# Changes to a minibinder against the Odoribacter splanchnicus DUF3168 domain-containing protein

Target sequence: MKQEISTLIYDTLKGIVEIYPVLADVEDSKNLPVPYAIYQLKESGNKTKETVKKVYDTGIFIVTDTYEIAWEIIHKVEEAINLLDRSSICVSAITGEVKYDGEDRRYVGEMSFTIKKL

Starting binder, 92 residues: SPREPLSREDRRRARELRGAAERALRQASPDERENAREAVRALEELLDGSASVSELARRMWAVVVAFPPDHPFYKSLHDSFALIRKVDREQQ

Computed backbone of the complex, before any changes:
Amino acid sequence: MKQEISTLIYDTLKGIVEIYPVLADVEDSKNLPVPYAIYQLKESGNKTKETVKKVYDTGIFIVTDTYEIAWEIIHKVEEAINLLDRSSICVSAITGEVKYDGEDRRYVGEMSFTIKKL
Amino acid sequence: SPREPLSREDRRRARELRGAAERALRQASPDERENAREAVRALEELLDGSASVSELARRMWAVVVAFPPDHPFYKSLHDSFALIRKVDREQQ
């Protein structure tokens, strides 16, 4: 279920980077020490028969002080997420990029990937 | 070796989060309500037994992520998790 996937992500990533659920507003982030990550999950699927497969579009937003740290965390997350690919869970379409937020003077690593519960 | 029991303050924070989650359930969609109810039930089971701060943080995470970020009580849920997560990190 959605909670099973979200809990699996929490357990997988909490040792790599301090991870939080999506923030309600930007002020919540002002007191978070970098590096940290924001987790976003979007569930989708079609009901055509009783065997509906759920697809989870997952976003991880990593905030750091340096470009190098952002990529280090992206690579560690990618490695950990790839290890989740197994008989009951399929992981695909892993992407990552690093952007600079000039206003906040922070780097933001943007990762996405798809999880299918098999 | 003996596990450190949850502090009285940590238990209070968890009960506050549970209460906020129950209030949020009244406004959730049917699917969201079922998912959130299961997470709240798991948190209640943990509070009845011996627990670590790490397991409490894990169960509180599951409660928060069951609600949409624009839910009126979401910030309260998130803040409660963040406080416990900080305690968990500091004990490691």

The site on the target combined a helix (Gln3, Ser6, Thr7, Tyr10, Asp11), strand residues (Ile19, Tyr20, Pro21, Tyr39) and a loop running through Val22, Leu23 and Ala24. Its centre was largely aromatic and nonpolar, with acidic Asp11, Glu18 and Asp28 around it. The binder covered it mainly with helices 3 and 4. All structures and binding effects here were computed, and experiments would be needed to confirm them.

Each candidate was made from, and compared with, the best design so far, called the parent sequence.

1. Asp79Gln was predicted to bind far more weakly. In binder helix 4, Asp79 lay close to the target's Asp28, so a neutral amide might have been expected to ease repulsion. Instead, the candidate had no reliable placement on the target, a result the contacts did not explain.

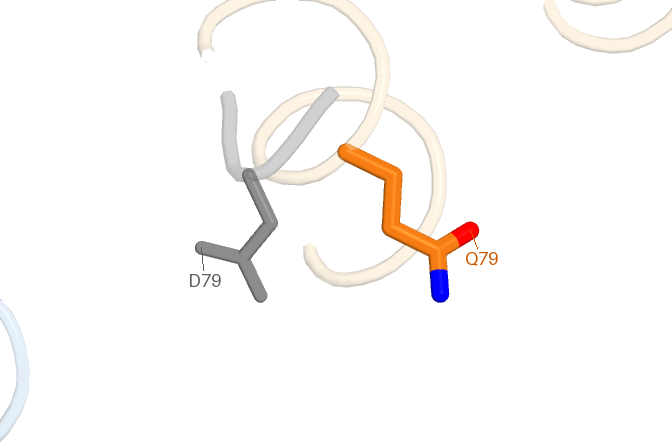
Asp79Gln, with no target residue near enough to draw; close-ups show the old side chain in gray, the new one in orange and target residues in blue. In every panel, a dashed line is a polar contact in that particular model; the text goes by what most predictions agree on, which may be fewer bonds.

2. Phe81Ile + Asp88Ser greatly reduced predicted binding. On binder helix 4, Phe81 had rested against target Tyr10, Tyr20 and Pro21, while Asp88 only grazed Tyr10. The new complex was too uncertain to read. Isoleucine probably could not replace a flat ring among other rings, although the two changes were not separated.

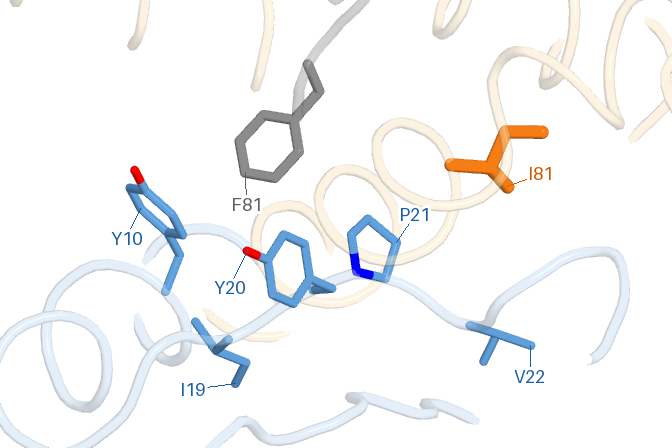
Phe81Ile, laid onto the parent's pose, with target Tyr10, Ile19, Tyr20, Pro21 and Val22.

3. Trp61Val + Arg85Tyr was expected to be a much weaker binder. Trp61, on binder helix 3, had hydrogen-bonded to the backbone of target Ser6 and touched Ser6, Tyr10, Ile19, Tyr20, Pro21 and Tyr39. Binder Arg85 had formed a salt bridge from helix 4 to target Glu18. No dependable binding mode emerged, and the loss of either the large ring or the charge could have been responsible.

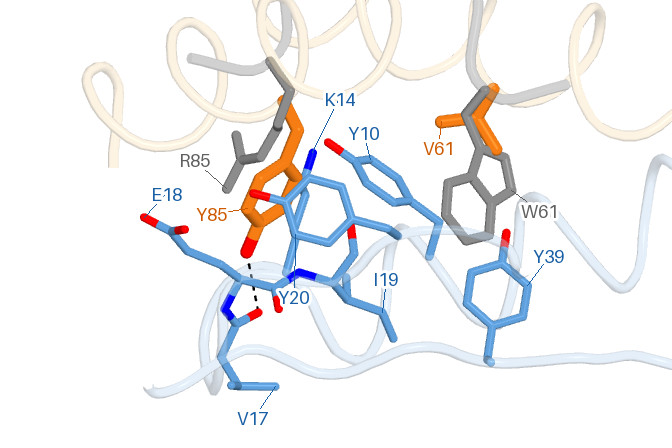
Trp61Val + Arg85Tyr with target Tyr10, Lys14, Val17, Glu18, Ile19, Tyr20 and Tyr39.

4. Asn35His was predicted to be very harmful. Asn35, on binder helix 2, had made a backbone hydrogen bond with target Gln3, and the histidine variant could not be placed with confidence. The bulkier ring may have fitted poorly, but a backbone contact alone did not account for so large an effect.

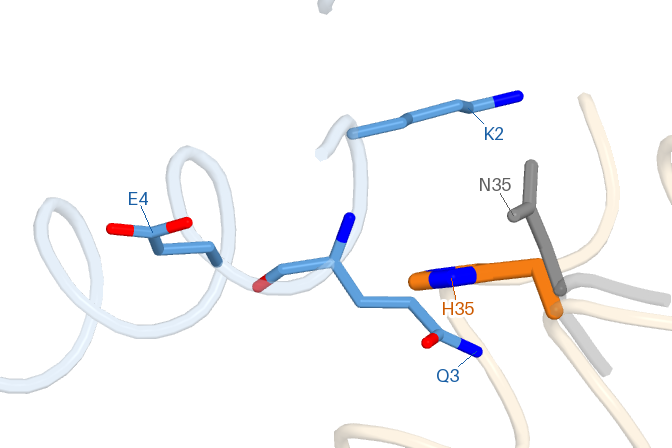
Asn35His, laid onto the parent's pose, beside target Lys2, Gln3 and Glu4.

5. With Arg89Tyr, predicted binding was sharply reduced. Near the end of binder helix 4, Arg89 had lain against target Glu18 and formed a salt bridge with it. Tyrosine left the binder's position unresolved. It can donate a hydrogen bond but has no positive charge, which suggested that charge pairing mattered at this edge.

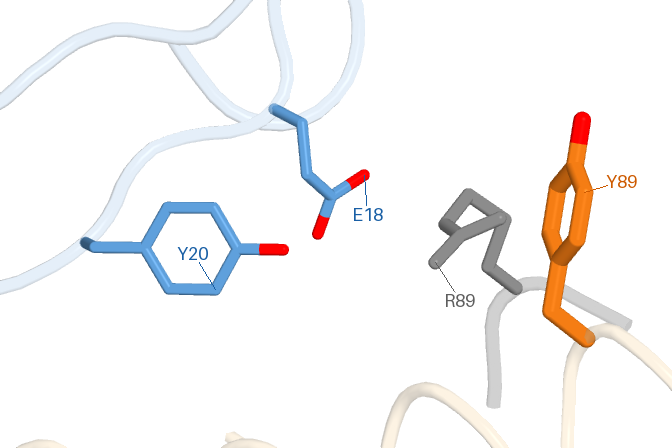
Arg89Tyr, laid onto the parent's pose, near target Glu18 and Tyr20.

6. Trp61Leu + Arg85Phe was predicted to bind much more weakly. Leucine offered more bulk than valine had, but still lacked the indole that spanned the target's helix and strands. Phenylalanine, like tyrosine, could not keep the salt bridge to target Glu18. With no credible complex to inspect, the two losses could not be weighed.

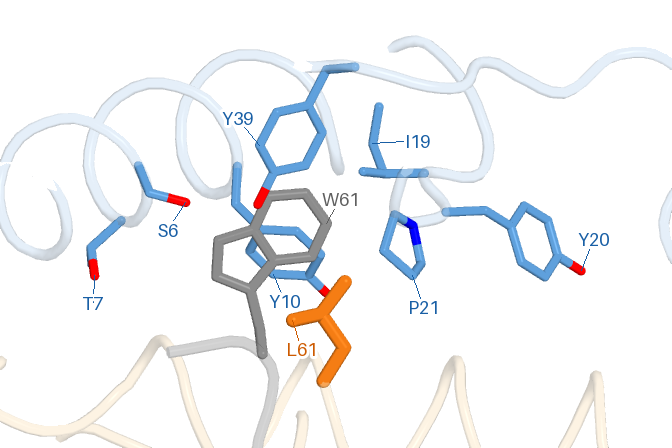
Trp61Leu among target Ser6, Thr7, Tyr10, Ile19, Tyr20, Pro21 and Tyr39.

7. Trp61Leu alone was expected to give a far weaker binder. Docking was uncertain even with binder Arg85 retained, so this replacement was sufficient for the loss. The hollow between target Ser6, Tyr10 and Pro21 apparently needed more than a hydrophobic side chain: probably the indole's broad face, its hydrogen bond to the Ser6 backbone, or both.

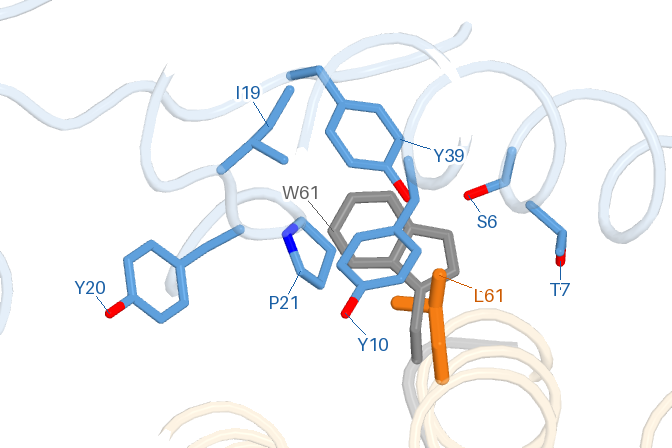
Trp61Leu as a single change, with target Ser6, Tyr10, Ile19, Tyr20, Pro21 and Tyr39.

8. His78Trp + Phe81Arg was predicted to be strongly harmful. His78, on binder helix 4, had fitted against target Tyr20, Pro21 and Leu23 and hydrogen-bonded to the Pro21 backbone, with binder Phe81 one turn away. Neither replacement could be located reliably. Tryptophan may have crowded the strand, while arginine would have brought a charge into a largely nonpolar patch.

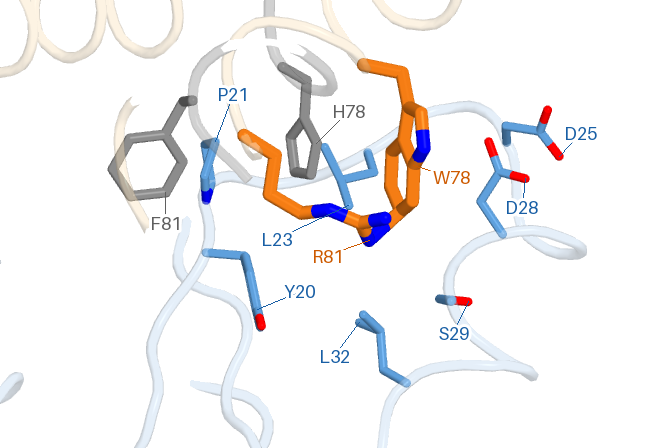
His78Trp + Phe81Arg with target Tyr20, Pro21, Leu23, Asp25, Asp28, Ser29 and Leu32.

9. For Arg58Asn + Pro69Trp, predicted binding was greatly reduced. Arg58, on binder helix 3, had stretched along target Thr7 and Tyr10 to a salt bridge with Asp11. Pro69, in the following binder loop, had touched target Val22. The new arrangement was ill defined, perhaps because short, neutral asparagine lost the bridge or because tryptophan disturbed the loop.

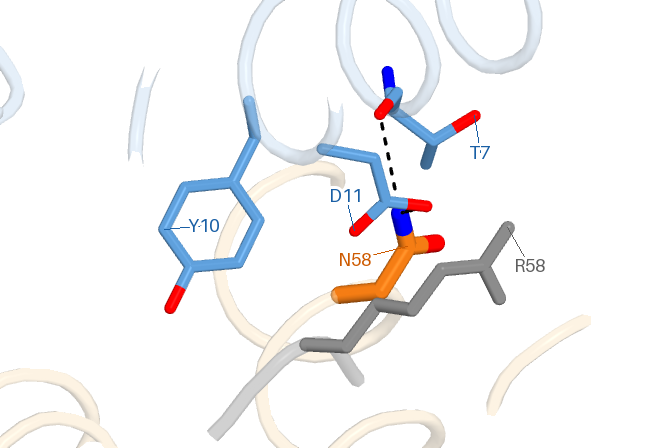
Arg58Asn beside target Thr7, Tyr10 and Asp11.

10. Glu38Ser + Lys75Tyr was predicted to bind far more weakly. Glu38, on binder helix 2, had no consistent target contact, whereas Lys75 on helix 4 had covered target Ala24 and paired with Asp28. The candidate found no convincing orientation. Loss of that salt bridge seemed the likelier cause, though this pair could not establish it.

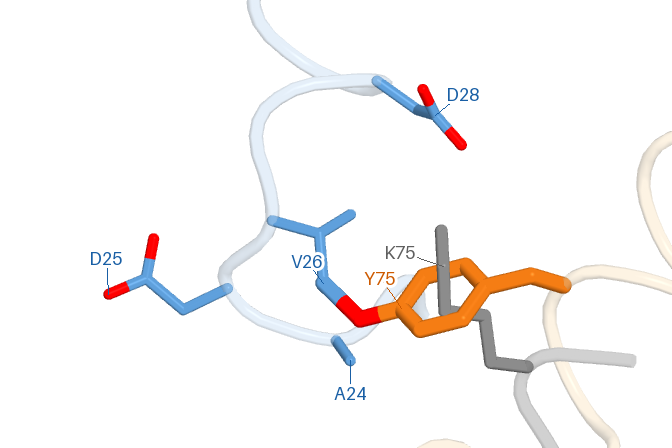
Lys75Tyr near target Ala24, Asp25, Val26 and Asp28.

11. Lys75Ala + Arg89Glu was expected to be a much weaker binder. The changes removed the positive charges that had paired with target Asp28 and Glu18, respectively, and no trustworthy interface remained. Glutamate at binder position 89 would probably also have repelled Glu18, but each change's share was unknown.

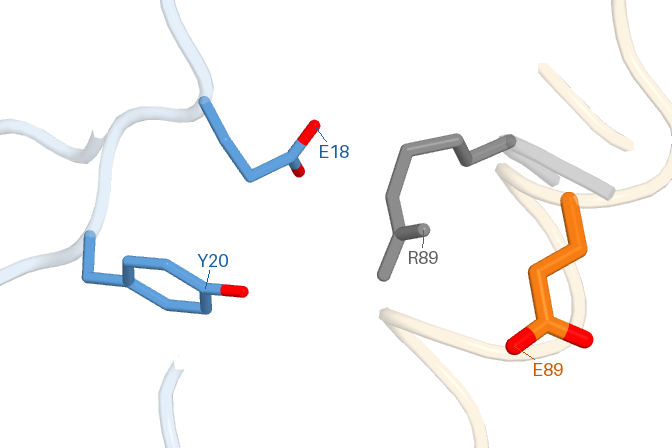
Arg89Glu, laid onto the parent's pose, with target Glu18 and Tyr20.

12. Tyr74Phe reduced predicted binding severely. Tyr74, on binder helix 4, had lain against target Val22 and Ala24 and hydrogen-bonded to the Val22 backbone. Phenylalanine kept the ring and removed only the hydroxyl, yet the binding mode became uncertain. That pointed to the hydrogen bond as an important anchor on the target's loop.

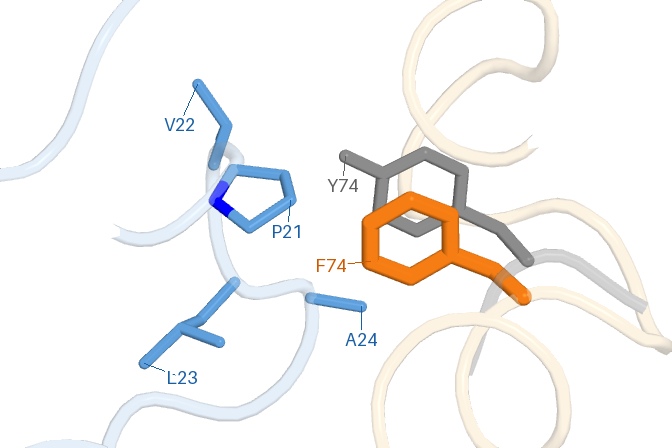
Tyr74Phe alongside target Pro21, Val22, Leu23 and Ala24.

13. Tyr74Met + Asp88Lys was predicted to be very harmful. Methionine offered neither the ring nor the hydroxyl that had met target Val22, while lysine reversed a charge that had only brushed target Tyr10. New contacts could not be assigned. Given candidate 12, losing the tyrosine was a plausible explanation, without excluding an effect of the lysine.

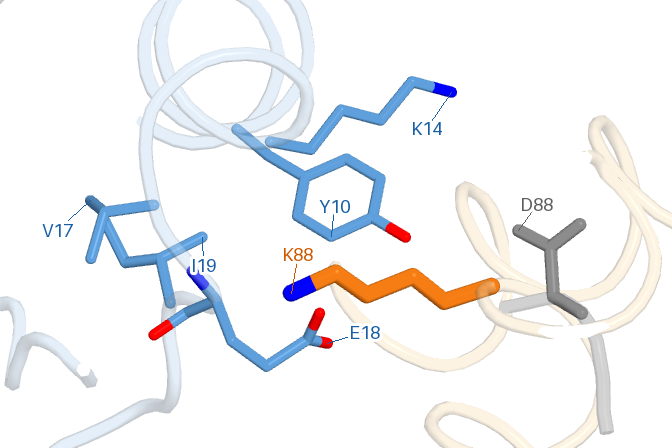
Asp88Lys, laid onto the parent's pose, with target Tyr10, Lys14, Val17, Glu18 and Ile19.

14. Pro69Met was predicted to bind much more weakly. The proline had touched target Val22, and methionine gave no well-defined complex despite also being nonpolar. Proline restricts the backbone, so it may have shaped the loop between binder helices 3 and 4. That reading also fitted the tryptophan in candidate 9.

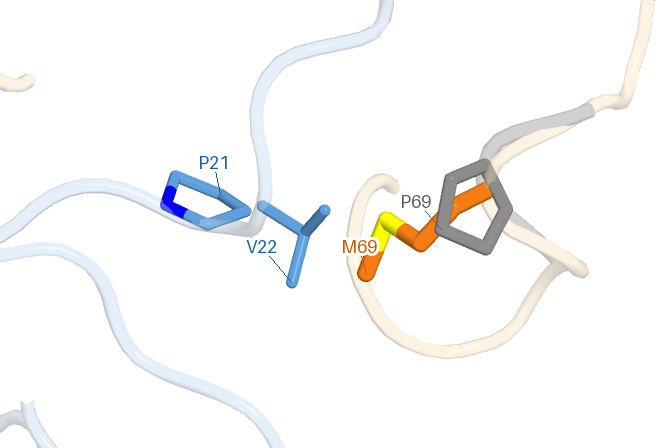
Pro69Met, laid onto the parent's pose, next to target Pro21 and Val22.

15. Arg41Asp + Ala82Ile was predicted to bind more tightly. On binder helix 4, Ala82 had scarcely reached target Tyr20, whereas isoleucine packed against it. Position 41, on helix 2, made no lasting target contact with either side chain. Elsewhere, binder Ala62 gained contact with target Gln3, and binder His78 lost its hydrogen bond to the target's Pro21 backbone. Fuller nonpolar cover of Tyr20 was a plausible benefit, but neither change was tested alone. Both were carried into the new parent sequence.

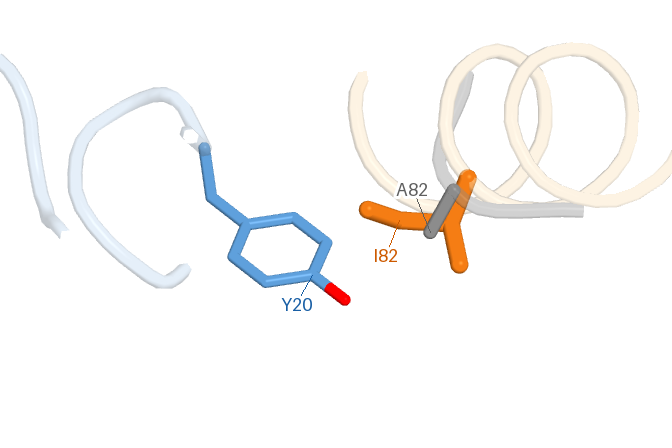
Ala82Ile with target Tyr20.

16. With Tyr74Leu + Phe81Met, predicted binding was greatly reduced. In the parent, binder Tyr74 still hydrogen-bonded to the target's Val22 backbone, and Phe81 met target Tyr10 and Pro21. The candidate could not be docked reliably. As with earlier changes at these positions, hydrophobic character alone seemed a poor substitute for the rings and hydroxyl.

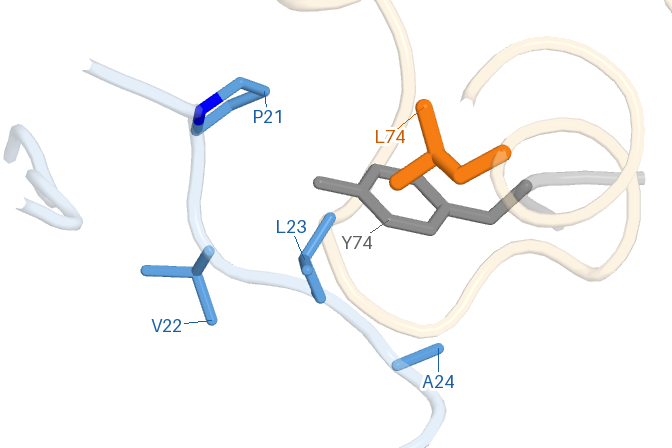
Tyr74Leu beside target Pro21, Val22, Leu23 and Ala24.

17. Glu38Ser left predicted binding essentially unchanged. In this parent, binder Glu38 leaned against target Gln3, and serine replaced that contact with a hydrogen bond, apparently an even trade. The change was not kept. It added suspicion to Lys75Tyr in candidate 10, although that candidate had a different parent.

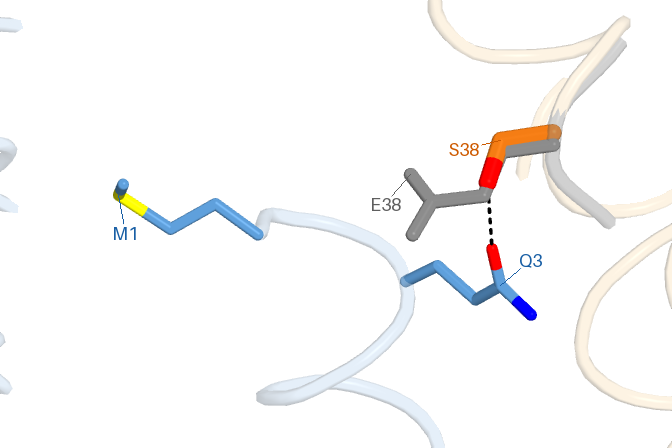
Glu38Ser near target Met1 and Gln3.

18. Arg3Ile was expected to be a far stronger binder. Neither side chain, in the binder's N-terminal loop, made steady contact with the target. Elsewhere, target Gln3 gained a hydrogen bond from binder Asn35, a backbone hydrogen bond with Ala62 in place of packing, and contact with Val65. Binder Val65 lost contact with target Tyr39, and binder Arg85 stopped packing against target Glu18. The effect was presumably indirect, and the contacts did not show how it arose. This candidate became the parent sequence.

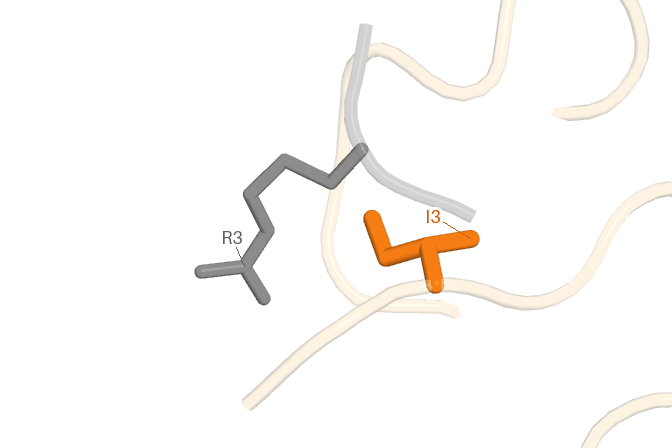
Arg3Ile, with the old binder laid onto the new pose and no target residue near enough to draw.

19. Ser29Thr + Ala42Val was predicted to be harmless, with no clear gain. Binder position 29, in a loop, and position 42, in helix 2, lacked persistent target contacts before and after, which probably explained why slightly larger side chains were tolerated. Binder Arg85 picked up a contact with target Tyr20. The parent sequence was retained.

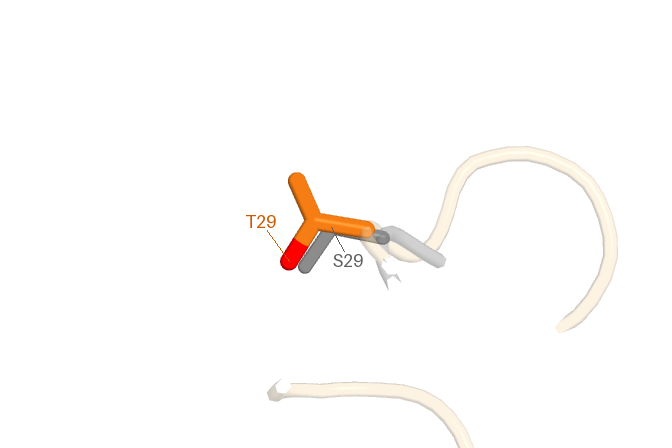
Ser29Thr, with no target residue close enough to appear.

The best design was candidate 18, carrying Arg3Ile + Arg41Asp + Ala82Ile. It was predicted to bind far more tightly than the starting binder, and its interface was modelled with confidence.

Final sequence: SPIEPLSREDRRRARELRGAAERALRQASPDERENAREAVDALEELLDGSASVSELARRMWAVVVAFPPDHPFYKSLHDSFILIRKVDREQQ

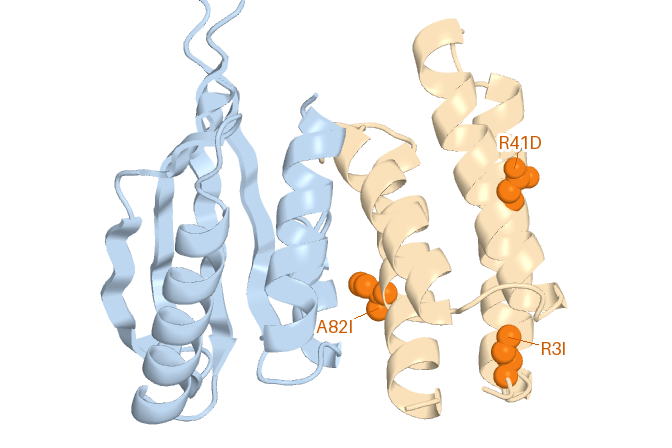
The whole final complex, with the target pale blue, the binder pale orange and the side chains that differ from the start as orange spheres.

For this target, the predictions favored a core of aromatic side chains, several of them also hydrogen-bonded to the target's backbone. The clearest cases were binder Trp61, spanning the target's helix and strands while bonding to Ser6, and binder Tyr74, bonding to Val22. Binder Phe81 and His78 covered target Tyr20 and Pro21, with His78 bonding to the Pro21 and Val22 backbones in the final model, though both were changed only in pairs. Nonpolar binder residues surrounded this core: Val64 and Val65 on target Pro21, Pro69 on Val22, and Ile82 on Tyr20 and Leu32.

Around the rim, the predictions favored long, positive side chains facing the target's acids: binder Arg58 at Asp11, Lys75 at Asp28, and Arg85 and Arg89 at Glu18. Of these, only Arg89 was tested alone. They also favored keeping binder Asn35 beside target Gln3 and, for reasons the contacts left open, Asp79 and Ile3 in the binder. They argued against replacing core rings with aliphatic side chains, removing the Tyr74 hydroxyl, giving up the loop proline, or neutralizing or reversing the positive rim. Binder positions 29, 38 and 42 tolerated modest changes with no predicted benefit.